Scientist: How can a small helical binder cover exposed tryptophans and aliphatic side chains while also satisfying the arginines beside them? That is the problem at this site on small ribosomal subunit protein eS19A from Schizosaccharomyces pombe.

The target sequence is: MAGVSVKDVDAQKFITAYAAFLKRSGKMTTPQWIDIVKTGTHKELAPYDPDWYYVRAAAIARHIYLRKQVGVGRLCKVYGGSVNRGMRPSHHRDGSGSVQRKVVQSLEKIGVLEKSDNGGRRISQQGQRDLDRIAYSLLEEESE

The starting minibinder, 74 residues long, is: DDEEAKELERLFEKVIKMSEEGESKEDIRREARKFYRLFHKIQIEKALNEDPDYEELEEEDNMAETVAEILKKL

The predicted pose of the binder on its target:
């Protein structure tokens, strides 16, 4: 449509709207430990809704869209690397294939991301259309 | 923010300590619920920021996974 871009929309509004879209689609996969939490506390099913996971996924998709492509190695270093500020102690295991890696893999599986020429990920044509449509809907809503 | 991230770590360490000291399953679950309530809030807040610190998110994700493993063994 008329040249609407994801960068033209408020980041928080876009991320919230796209997260809802991803959740409604039912195509995203979640880490198994999230299911353990929901099952282990049946009295508390509502408080453990994984909305945060879908918000994270939408934020990552927007990040990659705006930067045109992101190297997988850079994402892996940030998520899986133990070396950062040098002297920082950590309570977690390095290289566990965290939430961020699962999100990128899931977005690729559903066609939003694709492998880039340099081994990273970029937004696919389908993904670009999906995100642009969300942005257009939000701007149209604001003009009303 | 930094204060909420510090509180999340405190709750995490408390759940770990309770598990190591063999406190009741009910008490451990109660404390873990406090942890996850804050975790959920923080993860939404940080993901809504335009340029989040992905290393912080990874550390917090790992804490949440560890607590889930403790709950699984109860």
């Amino acid at each position: 449509m008329a040249g609407v871009s994801v960068k033209d929309v408020d980041a928080q509004k876009f991320i919230t709207a796209y997260a809802a879209f991803l959740k409604r689609s039912g195509k995203m996969t979640t880490p198994q430990w999230i299911d353990i939490v929901k099952t282990g506390t049946h009295k508390e099913l509502a408080p453990y809704d994984p909305d945060w996971y879908y918000v994270r996924a939408a934020a990552i998709a927007r990040h990659i869209y705006l930067r045109k492509q992101v190297g997988v190695g850079r994402l892996c270093k940030v998520y899986g690397g133990s070396v950062n500020r040098g002297m920082r102690p950590s309570h977690h295991r390095d290289g566990s294939g965290s939430v961020q890696r699962k999100v990128v893999q899931s977005l690729e599986k559903i066609g939003v991301l694709e492998k880039s020429d340099n081994g990273g990920r970029r937004i696919s044509q389908q993904g670009q259309r999906d995100l642009d449509r969300i942005a257009y809907s939000l701007l149209e809503e604001e003009s009303e | 923010d930094d204060e909420e991230a510090k509180e999340l770590e405190r709750l995490f360490e408390k759940v770990i300590k309770m598990s190591e000291e063999g406190e009741s399953k009910e008490d451990i679950r109660r404390e873990a619920r406090k942890f996850y309530r804050l975790f959920h809030k923080i993860q939404i807040e940080k993901a809504l920021n335009e340029d989040p610190d992905y290393e912080e998110l990874e550390e917090e994700d790992n804490m949440a996974e560890t607590v889930a493993e403790i709950l699984k063994k109860l």

Colleague: Every structure here, and every gain, loss or tie, is estimated by computation rather than measured. Each step changes the best design so far and is compared with it. Residues are the binder's unless we assign them to the target.

Scientist: What about A47->L, E55->M and E59->W? In helix 2, A47 rests on target V55. In helix 3, E55 grazes target V78 and N84, and E59 has no steady partner.

Colleague: That is far inferior by the score and is dropped. L47 adds target R56, M55 meets target V78 and Y79, and W59 reaches target R85 and M87. But the binder shifts and E50 loses its salt bridge to target R62, so the added bulk may displace better interactions.

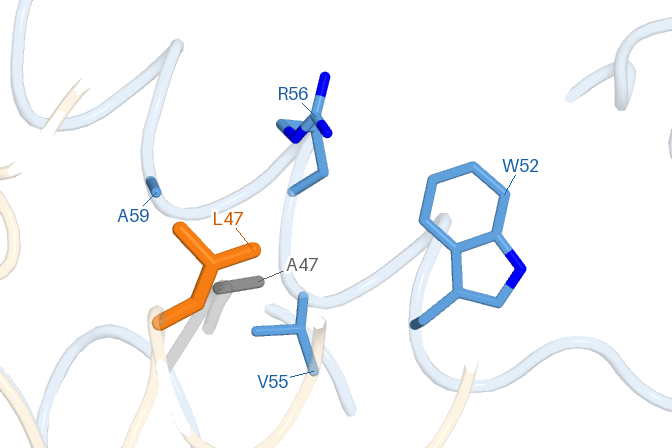
A47->L near target V55 and R56, with the old side chain gray, the new one orange and target residues blue. In every panel, a dashed line is a polar contact in that particular model; the text goes by what most predictions agree on, which may be fewer bonds.

Scientist: And Y36->I, A47->V and E55->L? Y36, in helix 2, lies against target V37.

Colleague: These are predicted to weaken binding greatly, so the start stays. No reliable pose emerges to explain why, though beta-branched isoleucine and valine generally suit helices poorly.

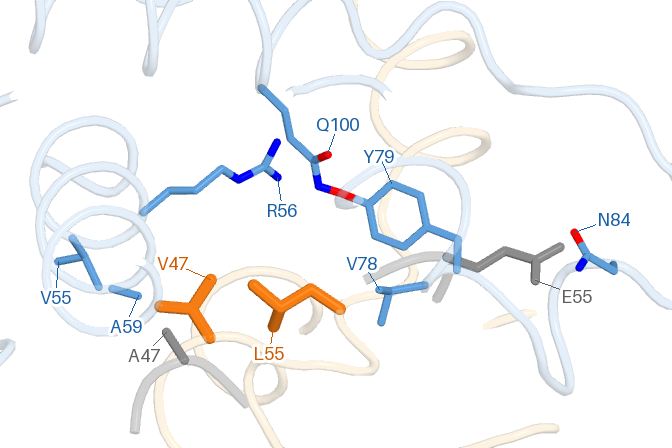
A47->V and E55->L with target V55, V78 and N84.

Scientist: Next come R33->Y, R37->G, H40->S and T66->E. Along helix 2, R33 pairs with target E44 and H40 touches target W52. The others lack steady contacts.

Colleague: This set is expected to enhance affinity and is carried forward. Y33 hydrogen-bonds to the backbone of target G40. S40 fits against target Y48, D49 and W52, bonding to the D49 backbone. Smaller side chains may let the helix approach more closely, but no change is isolated.

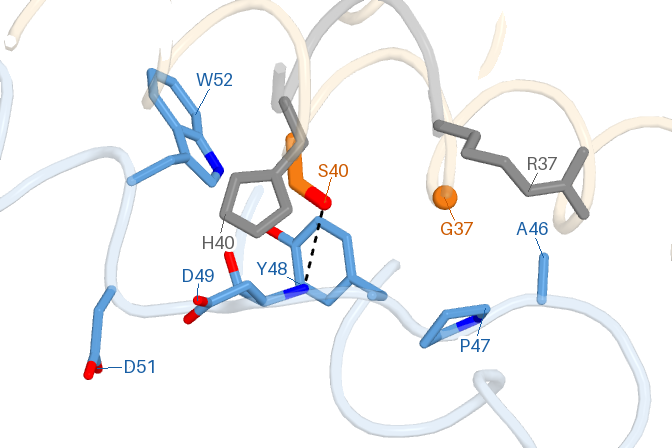
H40->S and R37->G beside target Y48, D49 and W52.

Scientist: What of R30->L, Y36->I and D61->V? R30 brushes target L45, and Y36 covers target V37 and Y48. D61, in helix 3, touches target V99 and forms a salt bridge with target R56.

Colleague: They are predicted to weaken binding sharply and are discarded. L30 meets target H42 and L45, and I36 keeps its neighbors. V61 contacts target W33, W52 and V99, but the pose moves and target R56 loses both the salt bridge and its hydrogen bond from binder Q43. Leaving that charge unpaired is probably costly.

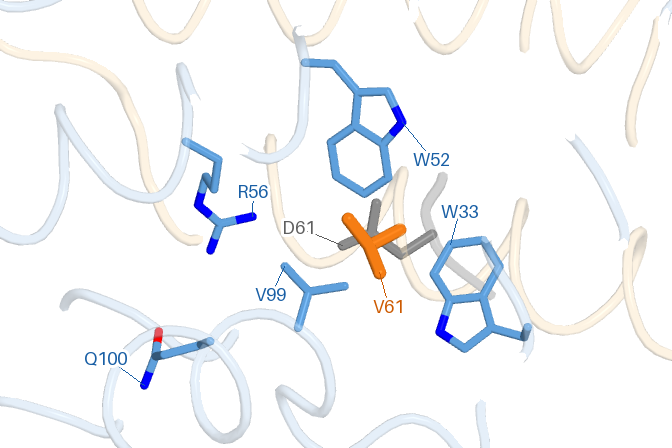
D61->V among target W33, W52, R56 and V99.

Scientist: How about K6->R, K34->R and Y54->F? Neither lysine has a steady contact, while Y54, in helix 3, sits against target Q100.

Colleague: The result is slightly superior by the score and is kept. R34 skims target A46. F54 retains target Q100 and adds target A59, I60 and H63. Losing the hydroxyl may suit this partly nonpolar patch, though the arginines could contribute.

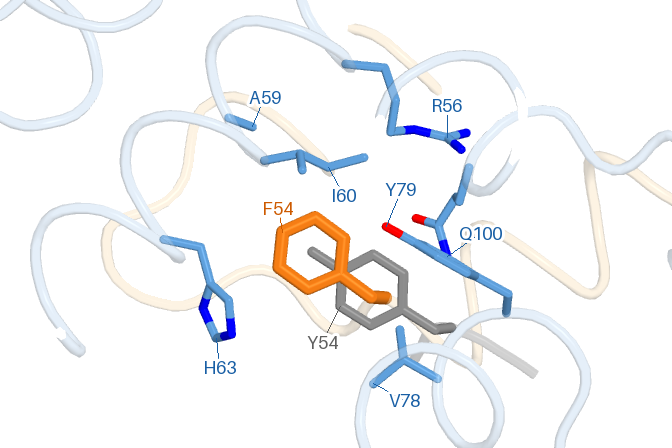
Y54->F near target A59, I60, H63 and Q100.

Scientist: Then F12->Y, Y33->W, E55->M and A68->F? F12 has no stable partner, Y33 touches target G40, E55 grazes target V83, and A68 rests on target W33.

Colleague: These are expected to reduce affinity and are left out. Binder W33 adds target V37 and E44, M55 finds target H91 and H92, and F68 adds target I36. However, the binder shifts and F54 leaves target A59 and I60, possibly a poor exchange.

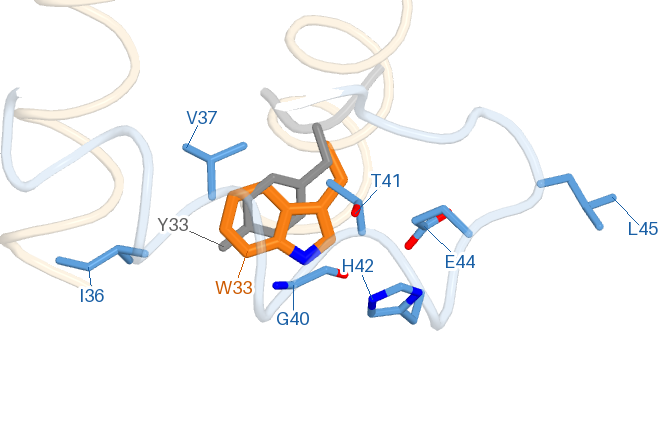
Y33->W beside target V37, G40 and E44.

Scientist: What happens with I16->V, S19->F, E50->G and E69->M? Only E50, in the loop, has steady contacts, with target A11 and R62.

Colleague: Predicted binding is about unchanged, and nothing is adopted. G50 gives up the salt bridge but keeps a backbone hydrogen bond to target R62. That bridge may be dispensable, or offset by a new one between E9 and target R88.

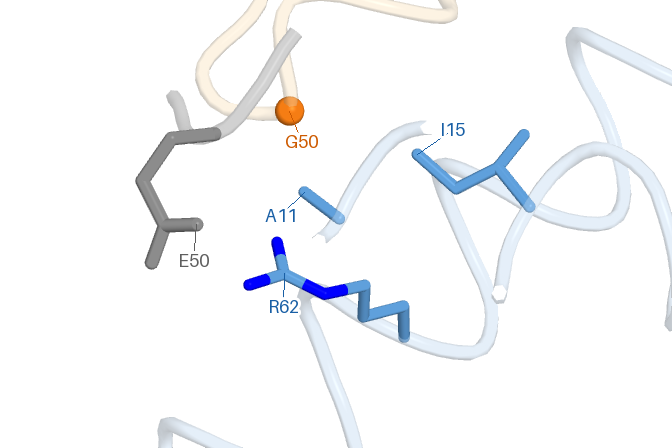
E50->G with target A11, I15 and R62.

Scientist: And Q43->A, E65->K and K73->A? Q43 touches target W52 and hydrogen-bonds to target R56, E65 lies on target W33, and K73 has no steady partner.

Colleague: It is roughly level by the score, so the best design so far stands. A43 loses the hydrogen bond, but A43 and K65 still touch their respective tryptophans. Packing may matter more there than polar groups.

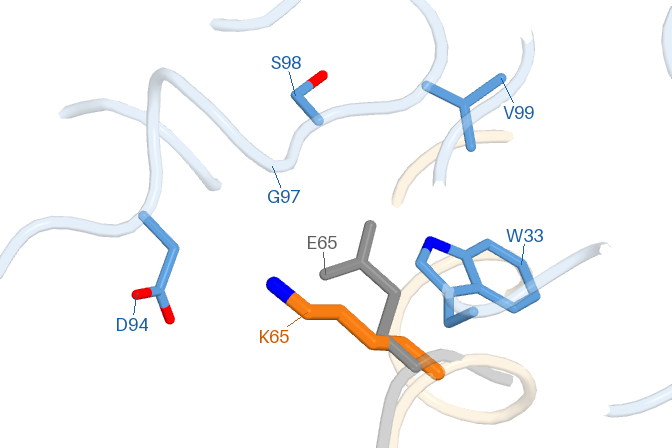
E65->K near target W33 and V99.

Scientist: Consider G37->V, F39->I, D61->V and N62->Q. G37 skims target A46 through Y48, F39 lies on target W52, D61 pairs with target R56, and N62 makes no lasting contact.

Colleague: This is expected to reduce affinity greatly and is rejected. V37 meets target P47, I39 leaves target W52, and V61 cannot form the salt bridge. In the shifted pose, S40 also loses target D49. Any of these losses could contribute.

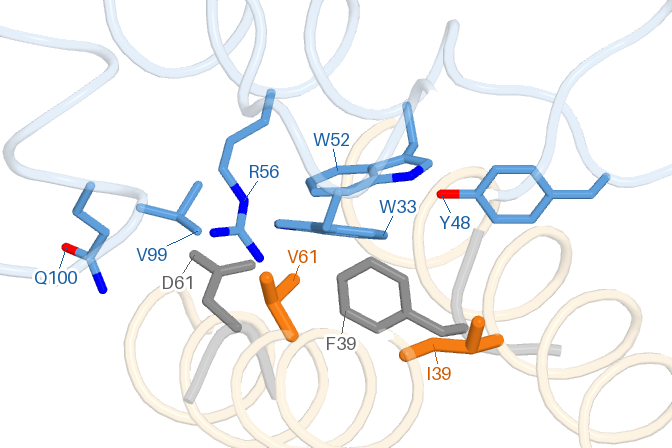
D61->V and F39->I with target Y48, W52 and R56.

Scientist: What about Y33->E with the reversions G37->R, F54->Y and E66->T? Y33 touches target G40, G37 skims the target loop, F54 occupies the patch around target I60, and E66 has no partner.

Colleague: Expected affinity is much the same, and these are not retained. E33 bonds to the backbone of target A46, and Y54 moves to target V78 and Y79. S40 loses target Y48 and D49, while E9 pairs with target R88, so gains and losses may balance.

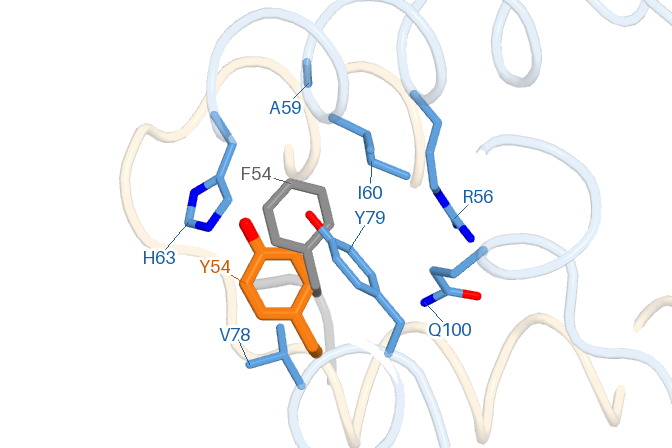
F54->Y near target I60, V78 and Y79.

Scientist: How do N49->E, L57->D, E58->Y and D61->N fare? N49 and E58 touch the target only lightly, while L57 and D61 both engage target R56.

Colleague: They are far inferior by the score and are dropped. D57 takes over the salt bridge, and N61 bonds to the backbone of target G97, but the binder moves and E50 loses target R62. Relocating the acid apparently fails to replace the original arrangement, at least alongside these other changes.

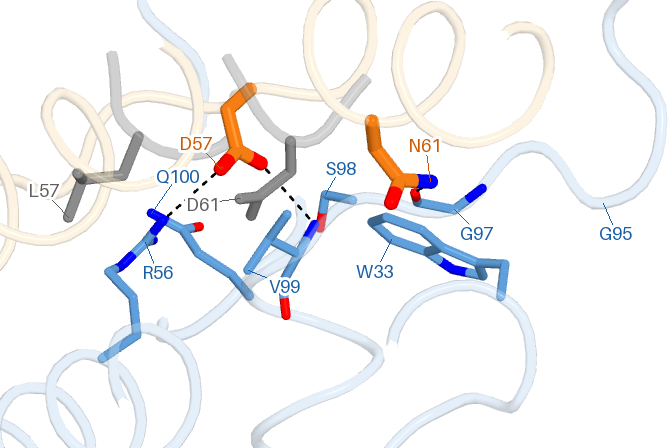
D61->N and L57->D around target R56, G97 and V99.

Scientist: Next are Y33->L, A47->Q, N49->Q and L71->K. Y33 touches target G40, A47 and N49 both brush target I15, and L71 contacts target I36.

Colleague: This step is predicted to weaken binding severely and is set aside. The pose is too uncertain for contacts to explain it, though glutamine might crowd position 47.

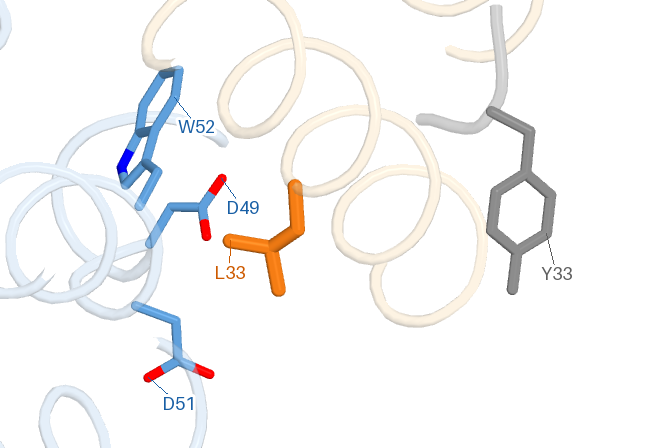
Y33->L with target D49, D51 and W52, the old binder overlaid on the new pose.

Scientist: And E20->R, Y36->M, P52->L and E65->K? E20 has no steady contact, Y36 covers target V37 and Y48, the loop's P52 grazes target A59, and E65 lies on target W33.

Colleague: These are expected to enhance affinity slightly and are carried forward. The pose shifts, with M36 against target I36 and Y48, L52 against target A59, and K65 still on target W33. Y33 now bonds to the backbone of target V37. Leucine's fuller nonpolar contact may help, but it is not tested alone.

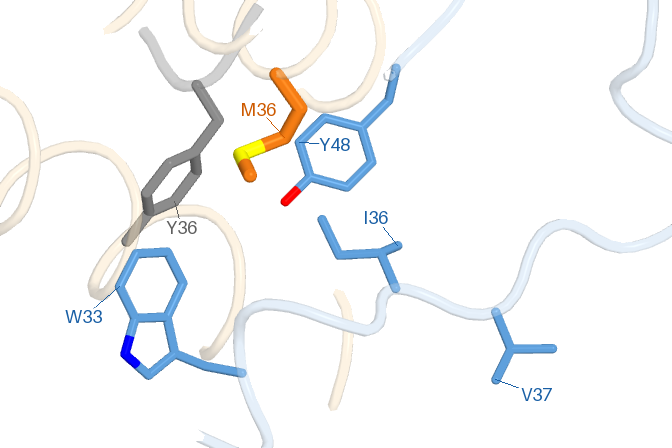
Y36->M beside target I36, V37 and Y48.

Scientist: What of Q43->Y, N49->Q, L52->Y and E58->W? Q43 engages target W52 and R56, N49 hydrogen-bonds to target Q12, L52 touches target A59, and E58 skims target G95, S98 and Q100.

Colleague: The variant is far inferior by the score and is discarded. It has no dependable pose, so crowding by the new aromatic rings is only a guess.

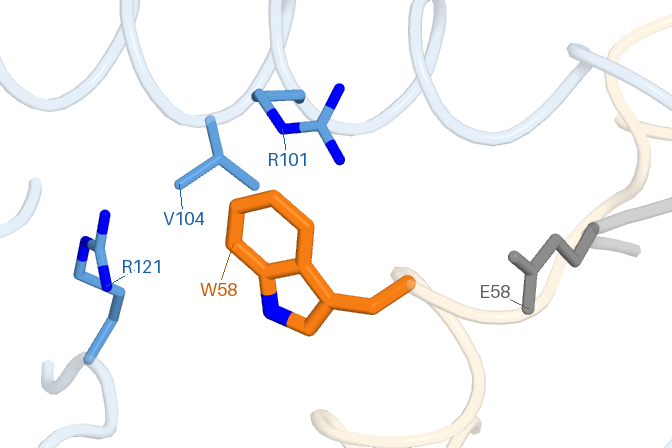
E58->W with target R101, V104 and R121, the old binder overlaid on the new pose.

Scientist: Then M36->W, G37->V, L57->W and A64->L? M36 touches target I36 and Y48, G37 grazes target P47 and Y48, L57 lies along target R56, and A64 rests on target W33.

Colleague: They are predicted to weaken binding and are not kept. W36 spreads over target V37, K38, Y48 and P50, W57 adds target I60 and Q100, and L64 adds target W52. Binder V37 meets target Y48, but S40 loses it and Y33 loses its backbone bond. The bulk probably pushes the helices out of place.

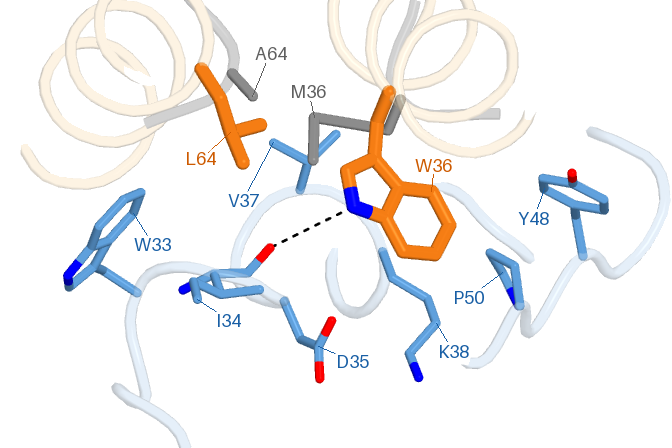
M36->W and A64->L near target W33, V37 and Y48.

Scientist: How about S19->F, M36->Y, E56->L and K65->E? S19 has no steady partner, M36 touches target I36 and Y48, E56 brushes target R85, and K65 lies on target W33.

Colleague: Predicted affinity hardly moves, so the best design so far stays. Y36 returns to target V37 and Y48, and E65 adds a hydrogen bond to target S96. Positions 36 and 65 each seem to tolerate either residue.

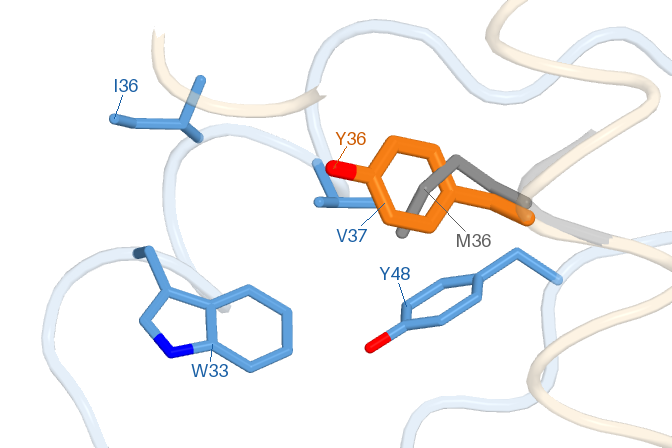
M36->Y with target I36, V37 and Y48.

Scientist: Which design is best overall?

Colleague: The one carrying K6->R, E20->R, R33->Y, K34->R, Y36->M, R37->G, H40->S, P52->L, Y54->F, E65->K and T66->E. It is far superior to the start by the score, and its interface is predicted with confidence.

Its sequence is: DDEEARELERLFEKVIKMSREGESKEDIRREAYRFMGLFSKIQIEKALNEDLDFEELEEEDNMAKEVAEILKKL

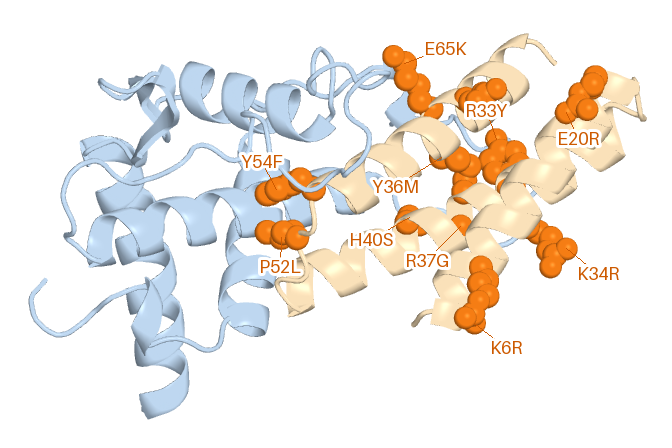
The whole final complex, with the target pale blue, the binder pale orange and side chains that differ from the start as orange spheres.

Scientist: So what does this target want from a binder?

Colleague: The predictions favor close packing around the tryptophans: F39, a small S40, Q43 and I44 against target W52, and A64, K65 and A68 over target W33. They favor leucine at 57 and aspartate at 61 for target R56, since every set that removes D61 fares far worse. Nonpolar A47, L48, L52 and F54 cover the target's helical surface around I15, V55, A59 and I60, while Y33 and S40 hydrogen-bond to the target's loop backbone.

There is apparent latitude for methionine or tyrosine at 36 and either charge at 65. The predictions disfavor sets that enlarge A47, A64 or A68, or put isoleucine at 36 or valine at 37, although these changes always come with others. Above all, they favor preserving the fit of the helices over adding bulky side chains for extra contacts.